# Binding a Strand and a Helix of an OsmC Peroxiredoxin

A valine juts from a helix of our target, an OsmC family peroxiredoxin from Streptomyces, offering a hydrophobic patch among charged neighbours. Beside it runs a strand that pairs with the first strand of a 67-residue minibinder.

Target sequence: MATRSARAVWRGPLFGDRPKDAGEGTVSLDSVGADLRMRWSSRTSEPAGESTPEELVAAALAMDYAQCLTHKLEERGHLARELDVEATLHLELVEPGRHSLTSGSLTVRGVADVPLALFQDLAVIAHKECFLVIALDLPISVRATLAGPGET

Starting binder: NPPGEDATDIVFEKSDEPDLEAAARRVARARSGRDLELVRARGTSAGSDRRVFEFRDGDDWLLVIFQ

Predicted complex (target, then binder):
């Protein structure tokens, strides 16, 4: 059994009459002692050097998928030199005043000496077994590409 | 220049339809804008009652998975 914790502190209102009057927050990641500053405006406009709750979920999904696919490859006697995974999550207004995550995608670029058909099958299985794909319970598609270790 | 990497798009769908091949063809057309060649239809992997439909799209693949 493993337990992991994080802390968020928020101060002030979501909006202010001026940008400087809006509140702000900090997310603390206990295991690494890292802090991330956040503002409400980053969720509703172009990000300005600060992360968002949705981006943290996407980052976790990308790494969880990468590790799950690595595990599936290892079970079949293969080791990828690299798995480069990008996760995208779509936040949409689903009712007046309510946003929800509605869908997502994973882009996986693998560098490995493994048959394409096997890589495809393991990408499907990793999606089935990835804890965050399961937990999010959203339509999440996968786009997978495979290159050989010495390919130019 | 080297050619681009082969790409595999994988979409996961739900359907109550009795004809999953027809449903997969509709998904493939909606996603690609074309009637893609169905290369193989196969049963589910372990631990899931999924159906896999494999379409060829030029040098690329599209897999439609039903659960």
């Amino acid at each position: 059994m493993a337990t992991r914790s994080a802390r968020a502190v928020w101060r002030g209102p979501l909006f202010g009459d001026r940008p400087k009057d809006a509140g702000e927050g900090t997310v603390s990641l206990d295991s690494v002692g890292a802090d991330l500053r956040m503002r409400w405006s980053s969720r509703t406009s172009e990000p300005a050097g600060e992360s968002t709750p949705e981006e943290l979920v996407a980052a976790a999904l990308a790494m969880d998928y990468a590790q799950c696919l690595t595990h599936k490859l290892e079970e079949r006697g293969h080791l990828a030199r690299e798995l480069d995974v990008e996760a995208t999550l779509h936040l949409e207004l689903v009712e007046p005043g309510r946003h929800s995550l509605t869908s997502g995608s994973l882009t996986v670029r693998g560098v490995a000496d493994v048959p394409l058909a096997l890589f495809q099958d393991l990408a499907v299985i990793a999606h089935k077994e990835c804890f965050l794909v399961i937990a999010l319970d959203l339509p999440i598609s996968v786009r997978a590409t495979l290159a050989g270790p010495g390919e130019t | 220049n080297p050619p681009g990497e082969d790409a595999t798009d994988i979409v996961f769908e739900k359907s109550d339809e009795p004809d999953l091949e027809a449903a997969a063809r509709r998904v493939a057309r909606a996603r690609s804008g074309r009637d893609l060649e169905l290369v193989r239809a196969r049963g589910t992997s372990a631990g899931s009652d999924r159906r896999v439909f494999e379409f060829r799209d030029g040098d690329d693949w599209l897999l439609v998975i039903f659960q």

Every structure and outcome here reflects a computed view of the interface, with nothing measured at the bench. We compare each mutant of the binder with the current lead, the best design so far.

## The first strand and nearby loops

Binder residue E5 sits in the loop before the first strand, grazing target R109, T145, L146 and A147. Would ordering E5F give us a better binder than we have now?

No, the prediction is a worse one. The mutant has no reliable placement on the target, so we cannot read its contacts. Perhaps a position so lightly engaged offers an aromatic ring little shelter from water.

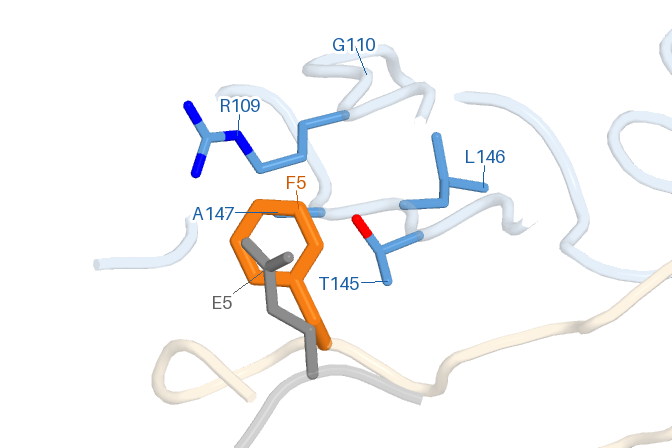
E5F is shown near target R109, T145, L146 and A147, with the old side chain gray, the new one orange and target residues blue. Dashes in these pictures mark polar contacts in a single prediction; the text follows the consensus of the predictions, so the two can differ.

E5I trades the same loosely engaged glutamate for a branched hydrocarbon. What is that likely to do to binding?

It is predicted to diminish it, and again the binder's position is uncertain. Two differently shaped hydrophobic residues both fall short, suggesting that charge or polarity matters here.

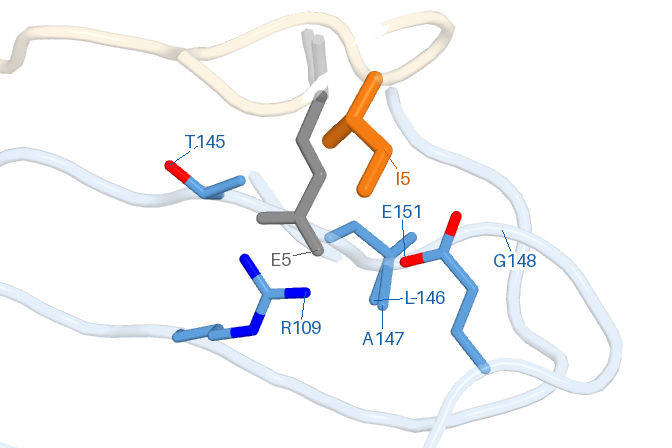
E5I is shown with target R109, T145, L146, A147, G148 and E151.

On the binder's first strand, D9 forms a salt bridge with target R143, and F12 rests against target V124, our helix valine, and H127. Binder loop residues A46 and G47 make no lasting contact. If D9Y+F12Y+A46Q+G47Q were built, would it beat the current lead?

Probably not; it is predicted to fall far short, with no dependable complex emerging. Losing the salt bridge or adding a hydroxyl near the valine could hurt, but we cannot divide the blame among four mutations.

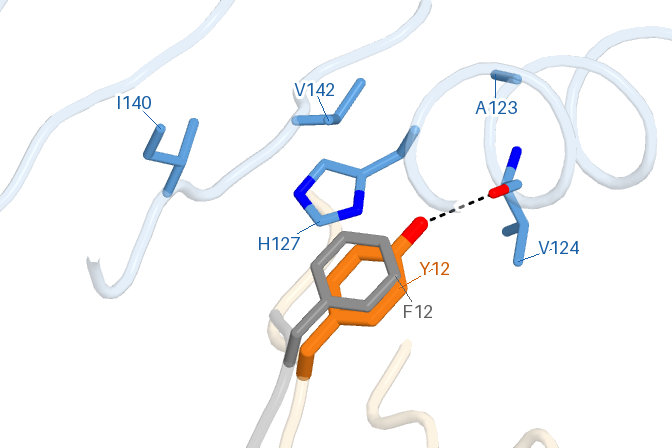
F12Y is shown among target A123, V124, H127, I140 and V142.

E5D keeps the acid that brushes target R109 and the strand beside it, but shortens it by one carbon. Does this mutant gain or lose affinity?

Neither; computed affinity is about the same, and we keep E5. The aspartate only skims target T145. Since it serves where phenylalanine and isoleucine do not, acidic or polar character probably counts for more than reach.

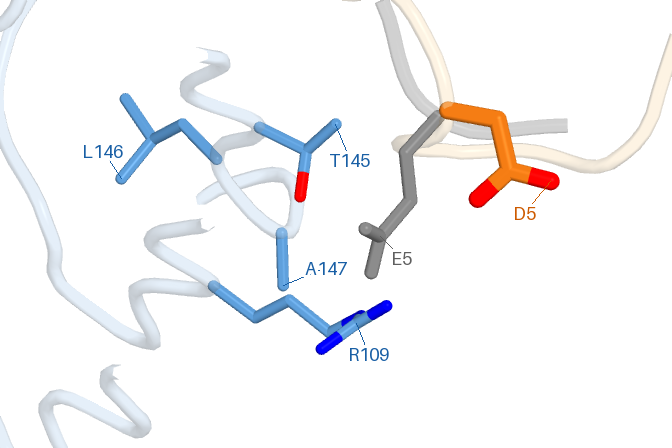
E5D is shown beside target R109, T145, L146 and A147.

Binder I10 nestles against target V124 and V142, and its backbone hydrogen-bonds to that of V142. Might I10R be expected to bind more poorly?

Yes, far poorer binding is expected, and no convincing bound arrangement appears. The likely trouble is that arginine must shed water to sit between two valines, which offer its charge nothing in return.

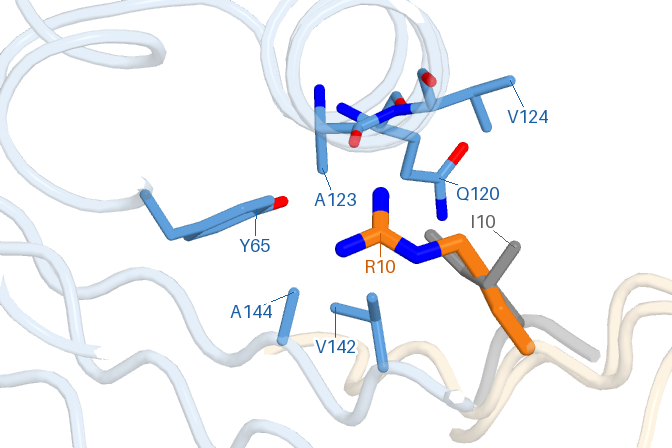
I10R, laid onto the current lead's pose, is shown with target Q120, A123, V124, V142 and A144.

On the same strand, binder T8 leans on target Q120 and hydrogen-bonds to it, while its backbone pairs with target A144. What does T8V do to affinity?

It lowers predicted affinity and leaves the docking unresolved. Valine is nearly threonine's shape, with a methyl in place of the hydroxyl, so the missing hydrogen bond is a plausible cause.

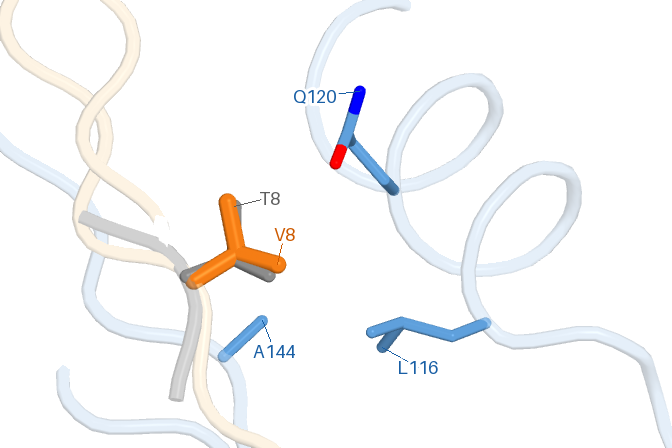
T8V is shown with target L116, Q120 and A144.

Now consider T8M+D9Y+F12H+S48Q. The three strand residues being replaced touch target Q120, R143, V124 and H127, while loop residue S48 lies against target K128. Would ordering this mutant get us a better binder?

No, it is modelled as far worse, with no trustworthy contacts to inspect. The threonine hydroxyl, the acid and the phenyl ring all go at once, and any of the four changes might contribute.

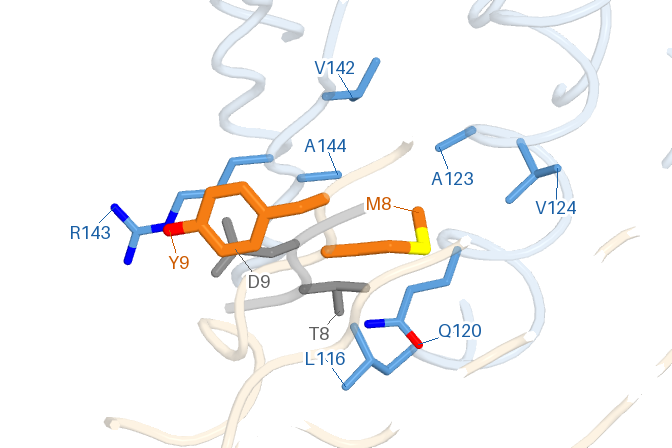
T8M and D9Y are shown with target L116, Q120, V124, V142, R143 and A144.

## The loop facing the target helix

Binder A46 lies in the loop after the second strand and has no steady partner on the target. What is A46D likely to do to binding?

It is predicted to enhance it greatly, and this mutant becomes the current lead. D46 settles against target I125, despite the like charge of target E129 nearby. Its neighbours engage too: binder T44 meets I125, and binder S45 gains a hydrogen bond to target R76 and a backbone hydrogen bond to target D121. The aspartate may favor a loop shape that brings several residues onto the helix together.

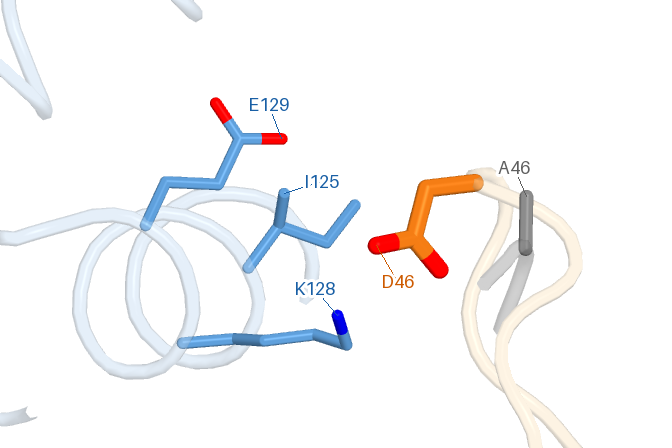
A46D is shown beside target I125, K128 and E129.

Binder S45 now hydrogen-bonds to both R76 and D121 of the target. Assuming S45N were built, would it outdo the current lead?

Probably not; its predicted binding falls far behind. N45 holds no steady contact and binder T44 leaves target I125. Binder E5 gains a salt bridge to target R109 and binder D46 moves away from target E129, but these evidently do not compensate. The larger amide probably cannot fit where serine's hydroxyl does.

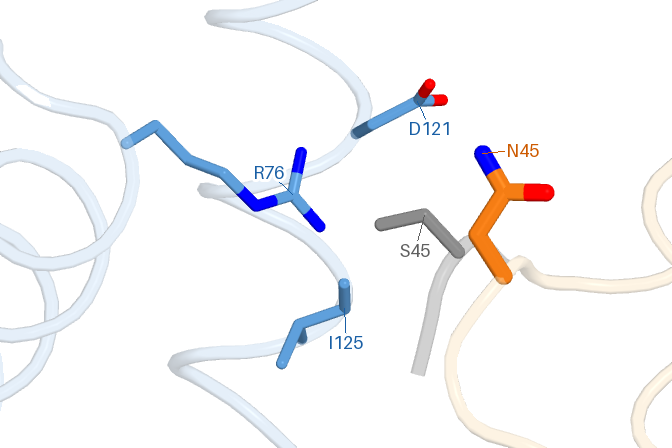
S45N is shown with target R76, D121 and I125.

## The binder's sheet

At the start of the first strand, binder D6 lightly touches target A144, T145 and L146. Does D6V gain or lose affinity?

Neither, by the prediction, so D6 stays. V6 does rest on target L116 and pair its backbone with target L146. Binder W61 also reaches L116, and binder E5 engages target R109 and A147. These added contacts do not explain the tie.

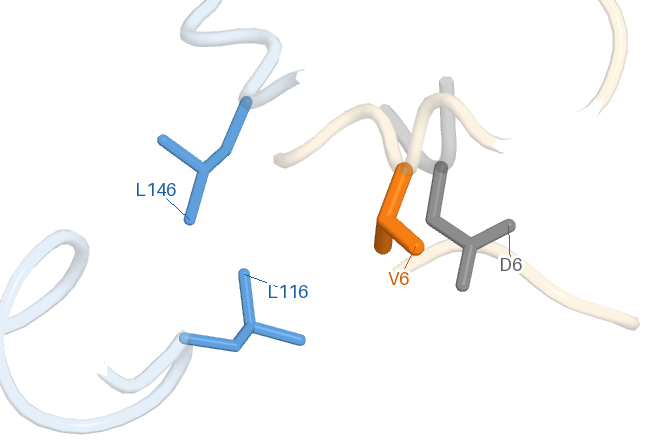
D6V is shown next to target L116 and L146.

Binder E54, on the third strand, sits near target D121 in the starting design but has no regular contact in the current lead. Might E54D bind more poorly?

No; similar binding is expected, and the current lead stands. D54 finds no partner either, and shortening an unengaged acid presumably changes little.

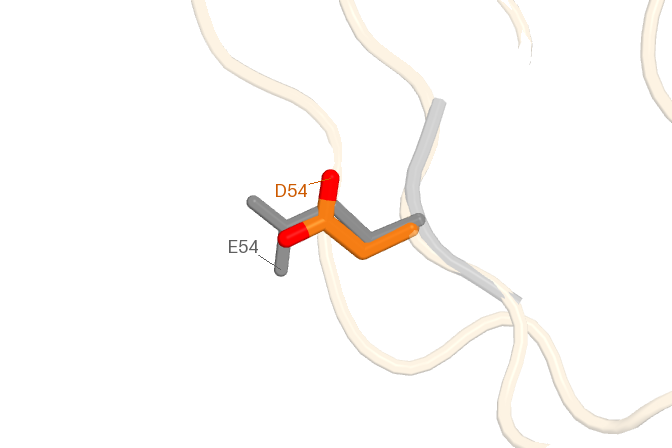
E54D is shown with no target residue close enough to draw.

## Along the target helix

Return to binder S45, with its hydrogen bonds to target R76 and D121. What does S45D do to affinity?

It lowers the computed affinity. D45 forms a salt bridge with R76, but the bonds to D121 disappear and binder T44 loses target I125. A small hydroxyl can serve a positive and a negative partner together, whereas aspartate suits only the positive one. As neutral asparagine also fails, size and geometry probably matter alongside charge.

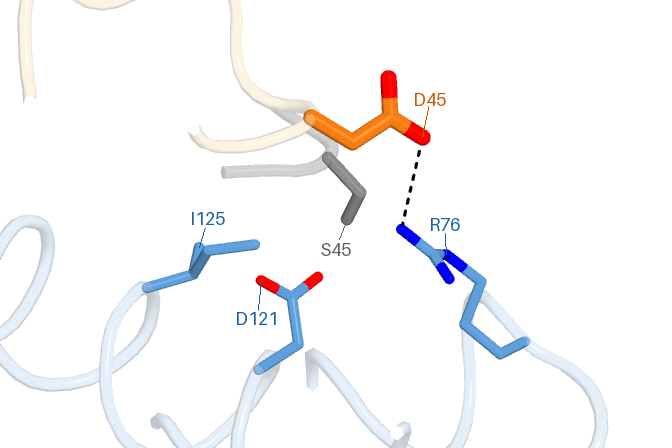
S45D is shown near target R76, D121 and I125.

Further along the loop, binder R50 hydrogen-bonds to target H127 and the backbone of target V124, and lies along target K128. Would ordering R50L give us a better binder?

Yes, a better one is predicted, and it becomes the current lead. L50 gives up the hydrogen bonds but stays against K128, which now forms a salt bridge with binder D46. Leucine plausibly suits the lysine's hydrocarbon stem while removing a positive charge from beside its tip.

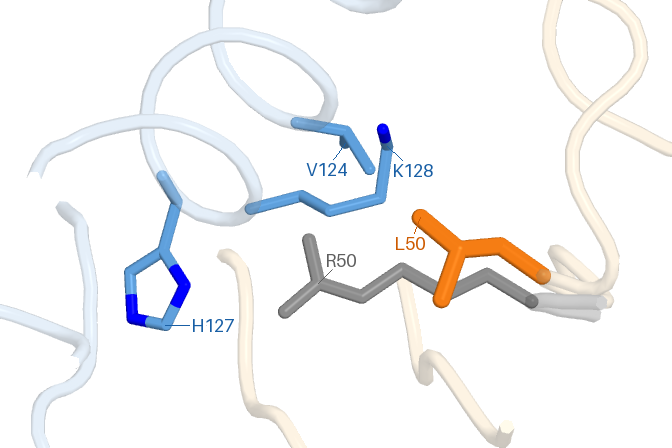
R50L is shown with target V124, H127 and K128.

## Across strand and helix

Binder D6, A7 and V11 make only glancing contact with the target strand between S141 and T145, and binder E54 has no steady contact. What is D6V+A7T+V11L+E54D likely to do to binding?

The prediction is that it enhances it, and we carry all four mutations forward. V6 meets target L116 and pairs with the backbone of target L146, while T7 rests on target R143 and hydrogen-bonds to target T145. L11 and D54 merely brush target S141 and Q120, respectively. Binder E5 engages target R109 and A147. Around R143, binder D9 loses its packing and binder R31 brings a like charge close.

Valine and threonine both favor strands and may firm up the pairing. D6V and E54D were each neutral in the previous lead, however, and nothing isolates the other two, so the credit belongs to the set.

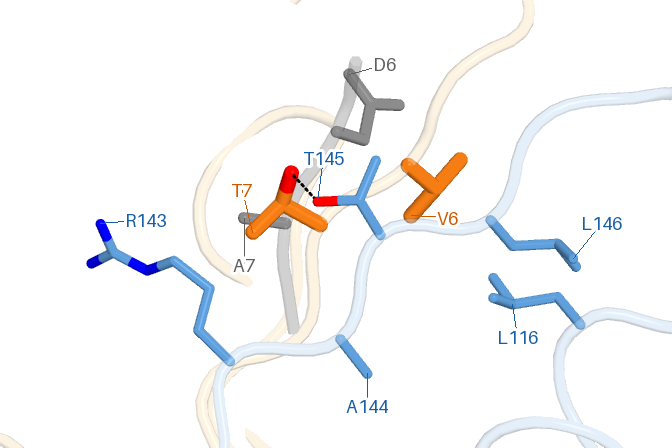
D6V and A7T are shown along target L116, R143, A144, T145 and L146.

Binder I10 and F12 cover target V124, V142 and H127, and binder S48 touches target K128. On the binder's fourth strand, L63 just reaches target Q120 and V124. If we built I10W+F12I+S48M+L63Y, would it beat the current lead?

Probably not; it is computed to be far weaker and cannot be placed with confidence. Larger residues at 10 and 63 may crowd the patch around V124 while F12I removes a ring, though the individual effects are unknown.

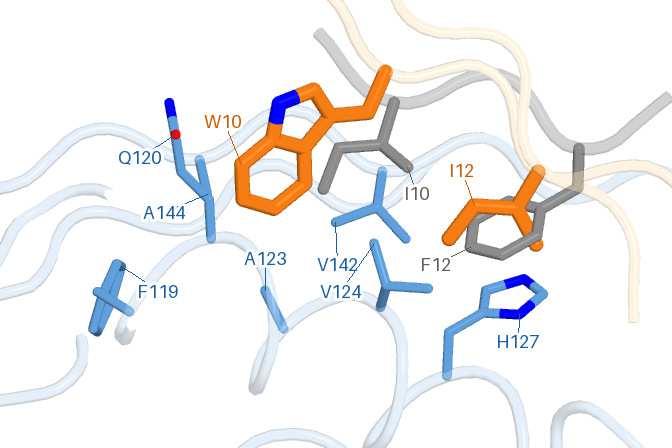
I10W and F12I are shown among target Q120, A123, V124, H127 and V142.

Binder D9 still holds its salt bridge to target R143. Does D9E gain or lose affinity?

Neither; modelled affinity is essentially unchanged, and D9 stays. E9 only grazes target V142 and R143, which suggests that a steady salt bridge is dispensable here, at least while the charge remains.

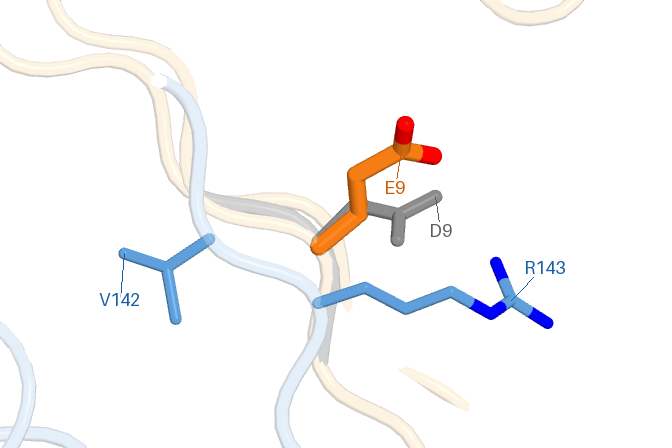
D9E is shown beside target V142 and R143.

In the loop, binder D46 touches target I125 and pairs with target K128, close to target E129. Might D46L be expected to bind more poorly?

Yes, poorer binding is predicted. L46 lies against target D121, V124 and I125, but the salt bridge is gone. Binder T44 also loses V124 and I125, and binder S45 loses target R76. Leucine seems to win its own contacts at its neighbours' expense.

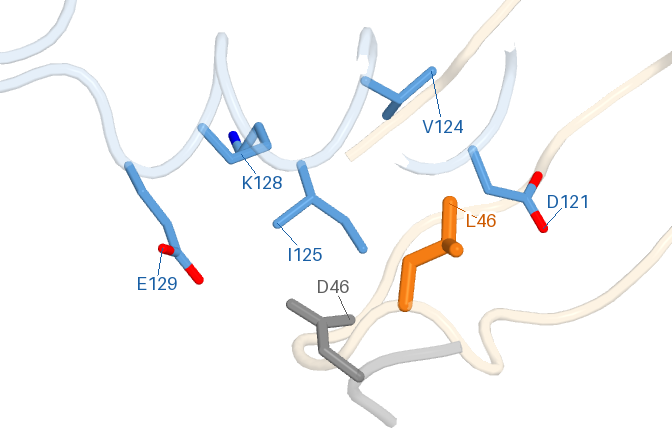
D46L is shown with target D121, V124, I125, K128 and E129.

## The whole interface

The best design overall is D6V+A7T+V11L+A46D+R50L+E54D. It is predicted to bind far better than the start, with a confidently modelled interface.

Its sequence: NPPGEVTTDILFEKSDEPDLEAAARRVARARSGRDLELVRARGTSDGSDLRVFDFRDGDDWLLVIFQ

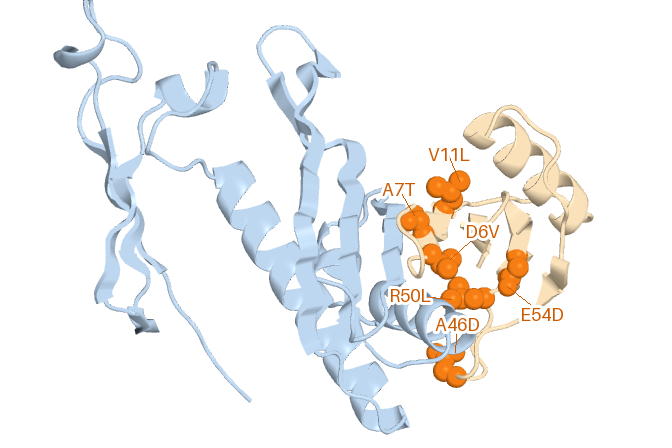
The final complex is shown with the target pale blue, the binder pale orange and side chains that differ from the start as orange spheres.

So what does this target want? The predictions favor a binder strand whose backbone at positions 6, 8 and 10 pairs with target L146, A144 and V142. That strand should offer threonine at 8 for target Q120, an acid at 9 near target R143, and hydrophobic I10 and F12 around target V124, with an acid just upstream at 5.

Against the helix, they favor serine at binder position 45 between target R76 and D121, aspartate at 46 by target I125 and K128, and leucine at 50 along that lysine. They disfavor hydrophobic replacements at 5, 8 or 46, arginine at 10, wholesale changes around V124, and loop mutations that pull binder T44 and S45 from their partners.